# Editing a minibinder against bleomycin resistance protein

The target is the bleomycin resistance protein from Pseudomonadota.

Target sequence: MNSVDQAKSMARKLRSALAKGDKDISHSEALELVANTLGYSDWNTASAKLEGAVSNAISFGKICPIIRIFDEAKAREFYCGFLGFEVAFEHRHEKQLPLYMGVERAGALLHLTEHHGDASPGSNVFLPTQKIRMFHKELSDKQYSFGRPDLEELPWGLQIQVHDPFGNRIRFCEQVS

Starting binder: GPSLPAARQNLRTARVILLLIAEWLEAFGGDGERFSRQADRLMQDPEFVRNVVNGNITQIAGAVRDFYLDYLAQ

The predicted pose of the binder on its target:
């Protein structure tokens, strides 16, 4: 739990404890009381400062798949052109050296690497998705040479599986609740 | 002054806030037990108790804040 989450938990506990004593405060009031108690002028200041605070607890962020590619132009066509991802960053020390590139869309980040040691080809990535029927229509309306992916009904949800030019796969899945 | 039930509720509020600060300290590598021992002494301080029983929730939180900030400055 990061510092902001811990402070929010403190506010929820404070609100709950006061309710047991017939004192009813709003969620917003509890956040402001916690912020002031911890020495900040208001919750917005507290949350901003606490986002920068170093926690003693180990935490992990989102996993980012590293996908092996073999050709920059084909990777850009597939991931950016077909799948609609945008380049977030790219790194190539010199023109003849392997590319390492980040692509992102709608909260998903993928790393695409020409470095043979970073990833093996033939990977598969499961990518939880919302509005998958809209995404299916988008892909179906595009006229790239990557085929028309099927929208599959599975026991755990609706799925679109795509195959990139390098033997990798992505399973976009809108899971049942 | 306030009624006895209102005064007891205010003291419970101060104690809750102090306990939550001790938990906050433990969560981030601080010594919540040391804080709690000093907070126990604070709850016996006549001036602090008077301010809590006569205060609204904001004033109670402020009194606890002042103690907590002094604790951090040690």
């Amino acid at each position: 739990m990061n510092s902001v989450d811990q402070a929010k938990s403190m506010a929820r506990k404070l609100r709950s404890a006061l309710a047991k004593g017939d004192k009813d405060i709003s969620h917003s009031e509890a956040l402001e009381l916690v912020a002031n108690t911890l020495g900040y002028s208001d919750w917005n200041t507290a949350s901003a400062k606490l986002e920068g605070a170093v926690s003693n607890a180990i935490s992990f962020g989102k996993i980012c798949p590293i996908i092996r590619i073999f050709d920059e132009a084909k990777a850009r066509e597939f991931y950016c052109g077909f799948l609609g991802f945008e380049v977030a960053f790219e790194h190539r020390h010199e023109k003849q050296l392997p590319l390492y590139m980040g692509v992102e869309r709608a909260g998903a980040l993928l790393h695409l690497t020409e470095h043979h040691g970073d990833a093996s080809p033939g990977s598969n990535v499961f990518l939880p998705t919302q509005k998958i029927r809209m995404f299916h229509k988008e892909l179906s309306d595009k006229q790239y040479s990557f085929g028309r992916p099927d929208l599959e009904e599975l026991p755990w949800g609706l799925q679109i599986q795509v195959h990139d030019p390098f033997g990798n796969r992505i399973r976009f899945c809108e899971q049942v609740s | 002054g306030p009624s006895l039930p209102a005064a007891r509720q205010n003291l419970r509020t101060a104690r809750v806030i102090l306990l939550l600060i001790a938990e906050w300290l433990e969560a981030f590598g601080g010594d919540g037990e040391r804080f709690s021992r000093q907070a126990d002494r604070l709850m016996q301080d006549p001036e602090f108790v008077r301010n809590v029983v006569n205060g609204n929730i904001t004033q109670i939180a402020g009194a606890v804040r002042d103690f907590y900030l002094d604790y951090l400055a040690q």

All structures and binding outcomes below are computed predictions, not measurements.

## Val16Phe/Leu20Tyr

The Val16Phe/Leu20Tyr mutant is dropped: it is predicted to bind far worse than the starting binder, which serves as the baseline. On binder helix 1, Val16 originally rests against target Ala17, and Leu20 against target Lys13 and Leu14. The mutant cannot be placed reliably. Two aromatic rings may crowd this surface, though neither is tested alone.

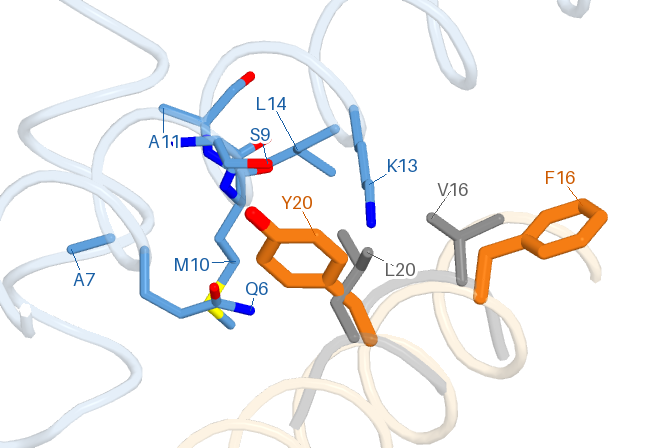
Val16Phe/Leu20Tyr overlaid on the baseline pose near target Met10, Lys13 and Leu14, with old side chains gray, new ones orange and target residues blue. The close-ups each come from a single predicted structure, whose polar contacts are dashed; the text goes by what most predictions agree on, which may be fewer bonds.

## Gln9Glu/Trp24Tyr

After Gln9Glu/Trp24Tyr, the binder is expected to hold the target about as tightly as the baseline, which stays. Glu9 keeps glutamine's contacts with target Gly21 and Lys23. Tyr24 retains target Gln6 and Leu38 but trades Ala7 and Leu50 for Met10. A smaller aromatic ring seems adequate, at least in this pairing.

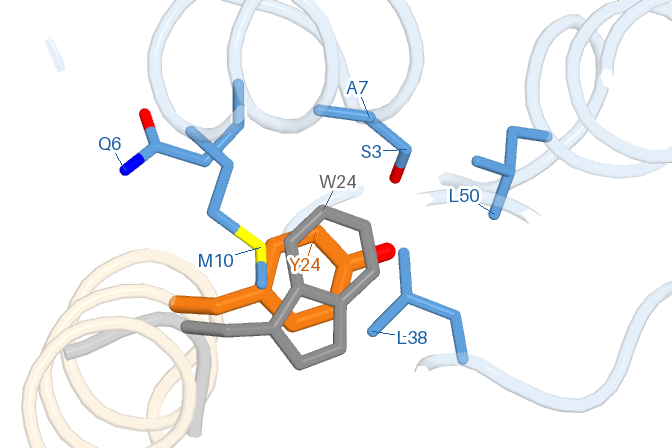
Trp24Tyr among target Gln6, Ala7, Met10, Leu38 and Leu50.

## Glu23Arg/Arg65Ser

Next is Glu23Arg/Arg65Ser. This binder is predicted to bind far more weakly than the baseline. Glu23 forms a salt bridge with target Lys13, while Arg65, on binder helix 4, lies against target Asn36, Thr37 and Gly39. The mutant has no dependable bound arrangement. Charge repulsion near the lysine and serine's short reach could both contribute.

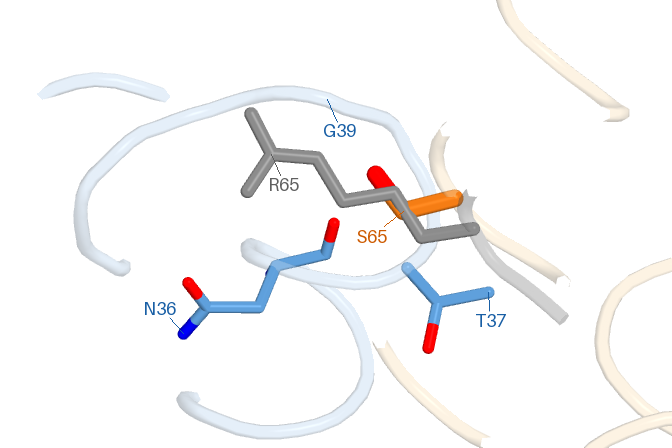
Arg65Ser overlaid on the baseline pose beside target Asn36, Thr37 and Gly39.

## Gln9Met

The binder is changed by Gln9Met, and predicted binding is impaired. Met9 keeps the contacts with target Gly21 and Lys23 and adds Leu18, while binder Phe28 loses target Ser55. A polar side chain may suit this target loop better, despite the added hydrophobic contact.

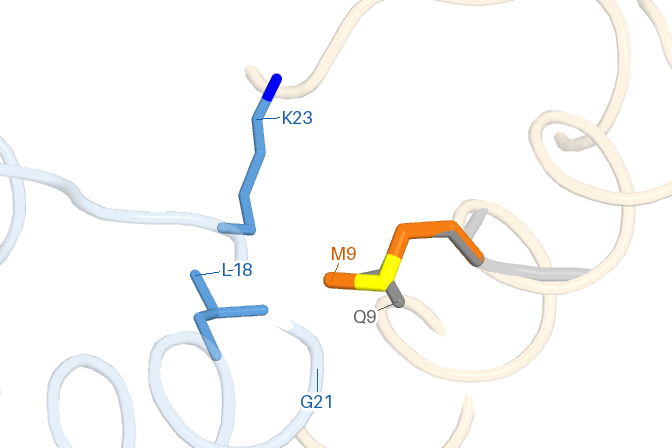
Gln9Met near target Leu18, Gly21 and Lys23, with the old binder overlaid on the new pose.

## Asn10Met

Consider Asn10Met, which greatly worsens modelled binding. Asn10, on binder helix 1, only grazes target Lys23, and methionine makes no consistent target contact. The contacts do not explain so large a loss.

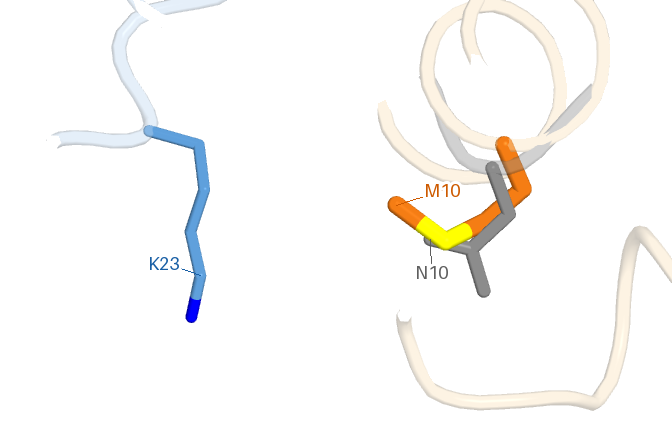
Asn10Met with target Lys23.

## Arg65Phe

The Arg65Phe mutant is dropped, with predicted binding far below the baseline's. Arginine lies along target Asn36, Thr37 and Gly39, where a helix gives way to a loop; with phenylalanine, the binder's placement is uncertain. A rigid ring lacks arginine's flexibility and positive charge, either of which may matter here.

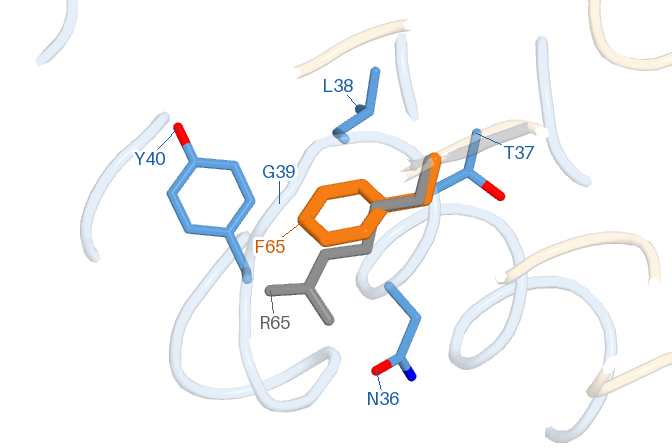
Arg65Phe overlaid on the baseline pose near target Asn36 through Tyr40.

## Arg65Glu

After Arg65Glu, the binder is expected to hold on far more loosely than the baseline. No trustworthy pose emerges to show what replaces arginine's contacts. The end of a helix exposes backbone carbonyl oxygens, so the area around target Thr37 plausibly prefers a positive side chain to a negative one.

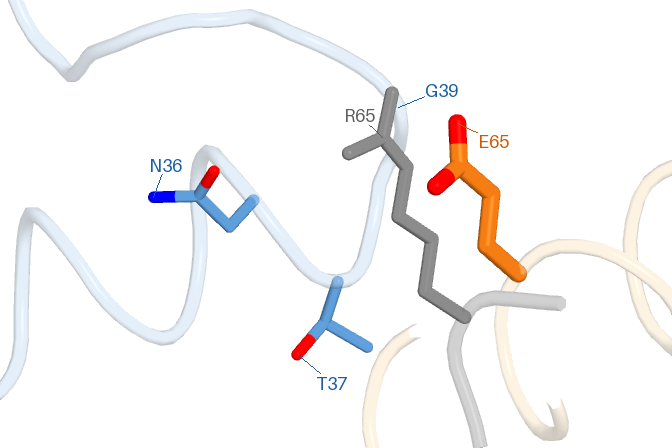
Arg65Glu overlaid on the baseline pose beside target Asn36, Thr37 and Gly39.

## Ile57Phe/Arg65Phe

Ile57Phe/Arg65Phe is evaluated next. Its computed binding is far weaker than the baseline's. Ile57, on binder helix 4, normally meets target Leu18 and Leu33, but the mutant cannot be positioned with confidence. Since Arg65Phe is very damaging alone, this says little about Ile57Phe.

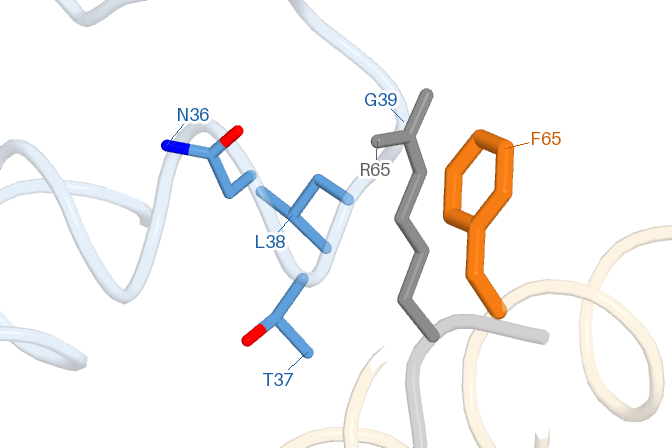
Arg65Phe from the double mutant, overlaid on the baseline pose near target Asn36 through Gly39.

## Trp24Gln

The binder is changed by Trp24Gln. What follows is severe impairment of predicted binding. Trp24 spans target Gln6, Ala7, Leu38 and Leu50, whereas the glutamine mutant finds no reliable placement. Together with the earlier tolerance of tyrosine, this suggests that the site needs a broad, largely nonpolar ring.

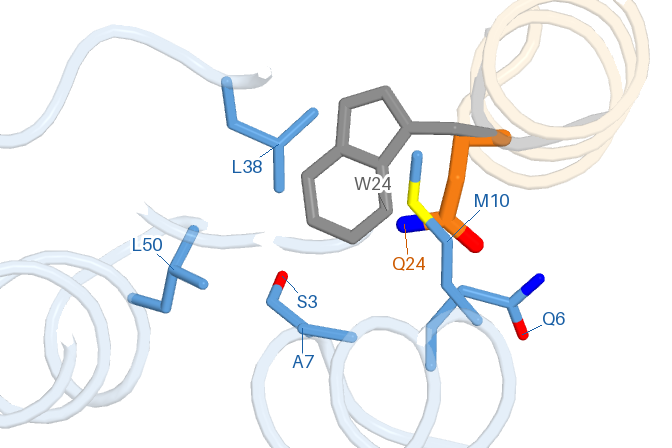
Trp24Gln overlaid on the baseline pose among target Gln6, Ala7, Leu38 and Leu50.

## Ile21Val/Tyr68Leu

Consider Ile21Val/Tyr68Leu, which makes predicted binding much worse. Ile21 sits against target Thr37, while valine only brushes that residue and Met10. Leu68 still meets target Leu38, as tyrosine does, but binder Leu69 loses target Gly39. The smaller side chains may loosen the packing, though their effects cannot be separated.

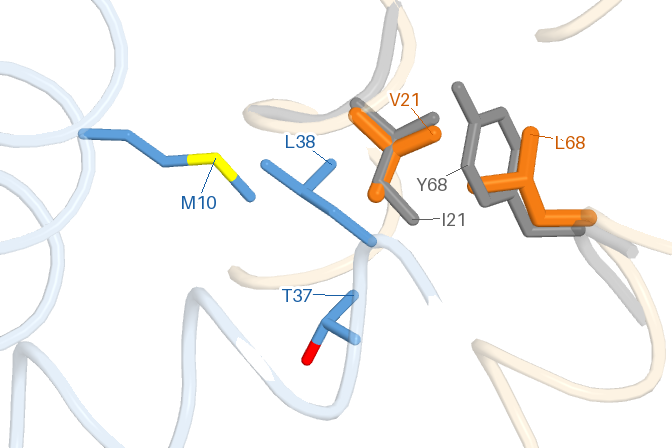
Ile21Val/Tyr68Leu with target Met10, Thr37 and Leu38.

## Ala27Gln/Val64Gln

The Ala27Gln/Val64Gln mutant is dropped, as it is predicted to bind far worse. Ala27 fits against target Gln6, Val64 has no persistent target contact, and the mutant's pose is unresolved. Glutamine might crowd the interface at 27 or disturb the binder's own fold at 64.

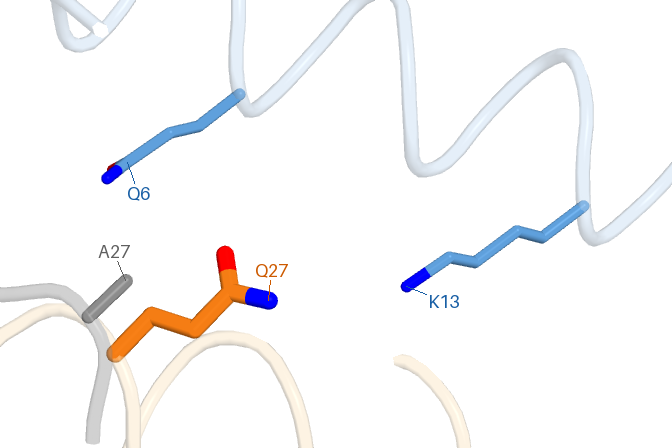
Ala27Gln with target Gln6 and Lys13.

## Val16Ile

After Val16Ile, the binder is expected to hold the target more tightly, and it becomes the baseline. Ile16 keeps valine's contact with target Ala17, and binder Ile57 gains one with target Lys23. The extra carbon may fill space beside the small alanine while preserving valine's branched shape.

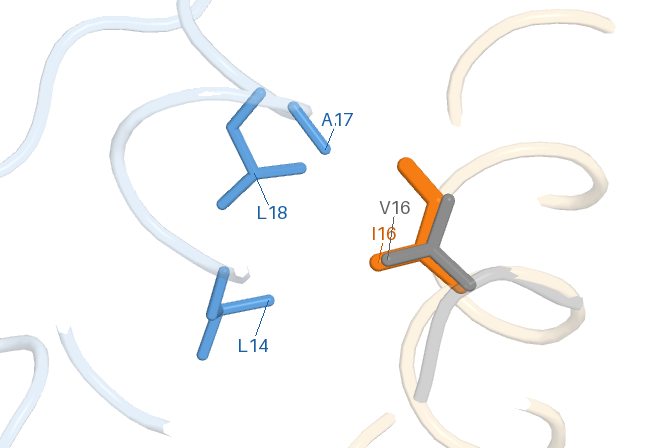
Val16Ile beside target Leu14, Ala17 and Leu18.

## Gly62Leu

Gly62Leu is evaluated on top of Val16Ile. This binder is predicted to bind more strongly than the baseline and replaces it. Gly62, on binder helix 4, scarcely reaches target Asn36, whereas leucine settles against it. The contact between binder Ile57 and target Lys23 disappears. Leucine may help both by covering more surface and by favoring a helix more than glycine does.

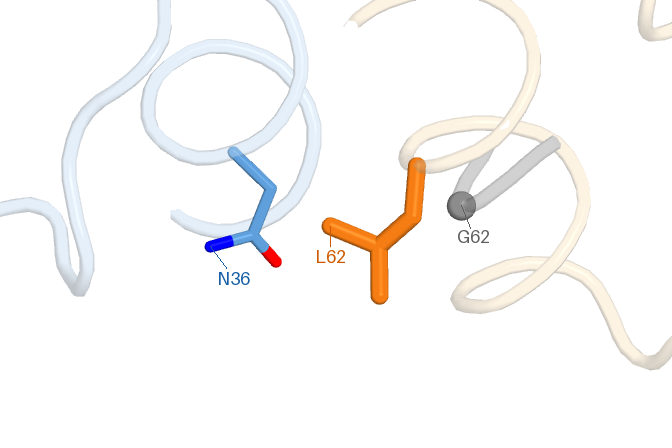
Gly62Leu beside target Asn36.

## Ile21Thr/Phe28Gln

The binder is changed by Ile21Thr/Phe28Gln. Predicted binding is enhanced, and both edits join the baseline. Where Phe28 leans on target Ser3 and Gln6, glutamine hydrogen bonds to both, and binder Trp24 now also reaches target Ser3. Thr21 exchanges isoleucine's packing against target Thr37 for glancing contact with Met10 and Thr37. The hydrogen bonds are a plausible source of the gain, but neither edit is isolated.

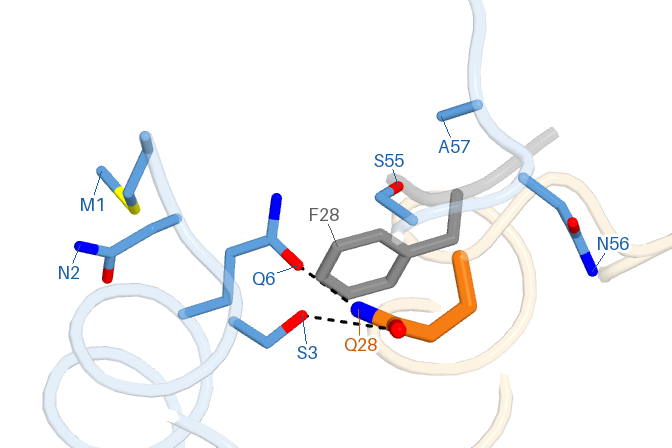
Phe28Gln with target Ser3, Gln6, Ser55 and Asn56.

## Trp24His/Arg65His

Consider Trp24His/Arg65His, which sharply worsens predicted binding and is not kept. Of tryptophan's target partners, Ser3, Gln6, Ala7, Leu38 and Leu50, His24 retains only Leu38. His65 keeps target Thr37 and Gly39 and adds a hydrogen bond to the Thr37 backbone. Binder Ile16 gains target Leu18, but Gln28 loses its bond to target Ser3, and Tyr68 loses target Leu38. Reduced packing at 24 may outweigh the gains, although losing arginine could also contribute.

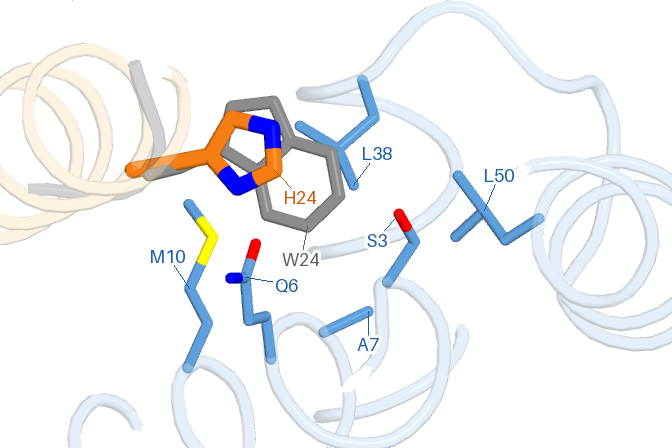
Trp24His among target Ser3, Gln6, Ala7, Leu38 and Leu50.

## Val16Ile/Ile21Thr/Phe28Gln/Gly62Leu

The best design overall carries these four edits. It is predicted to bind far better than the starting binder, with a confidently modelled interface.

Final binder: GPSLPAARQNLRTARIILLLTAEWLEAQGGDGERFSRQADRLMQDPEFVRNVVNGNITQIALAVRDFYLDYLAQ

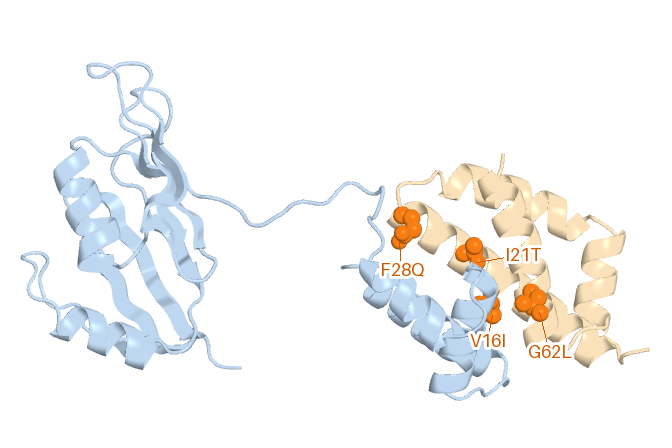
The final complex, with the target pale blue, the binder pale orange and the edited side chains as orange spheres.

## What this target wants from a binder

The predictions favor a largely hydrophobic face on binder helix 1: isoleucine at 16 against target Ala17, leucine at 20 against target Met10, Lys13 and Leu14, and a large aromatic at 24 reaching target Gln6 and Leu38. Polar partners complete that face. Gln9 hydrogen bonds to the backbone of target Gly21, Glu23 pairs with target Lys13, and Gln28, favored together with Thr21, bonds to target Ser3 and Gln6.

On helix 4, they favor leucine at 62 against target Asn36 and arginine at 65 beside target Thr37 and Gly39, with Ile57 and Tyr68 retained against target Leu33 and Leu38, respectively.

They disfavor methionine at binder positions 9 or 10, glutamine at 24, and phenylalanine or glutamate at 65. Aromatics at 16 and 20, charge reversal at 23, glutamines at 27 and 64, histidines at 24 and 65, and Ile21Val/Tyr68Leu also warrant caution, although that evidence comes only from paired edits.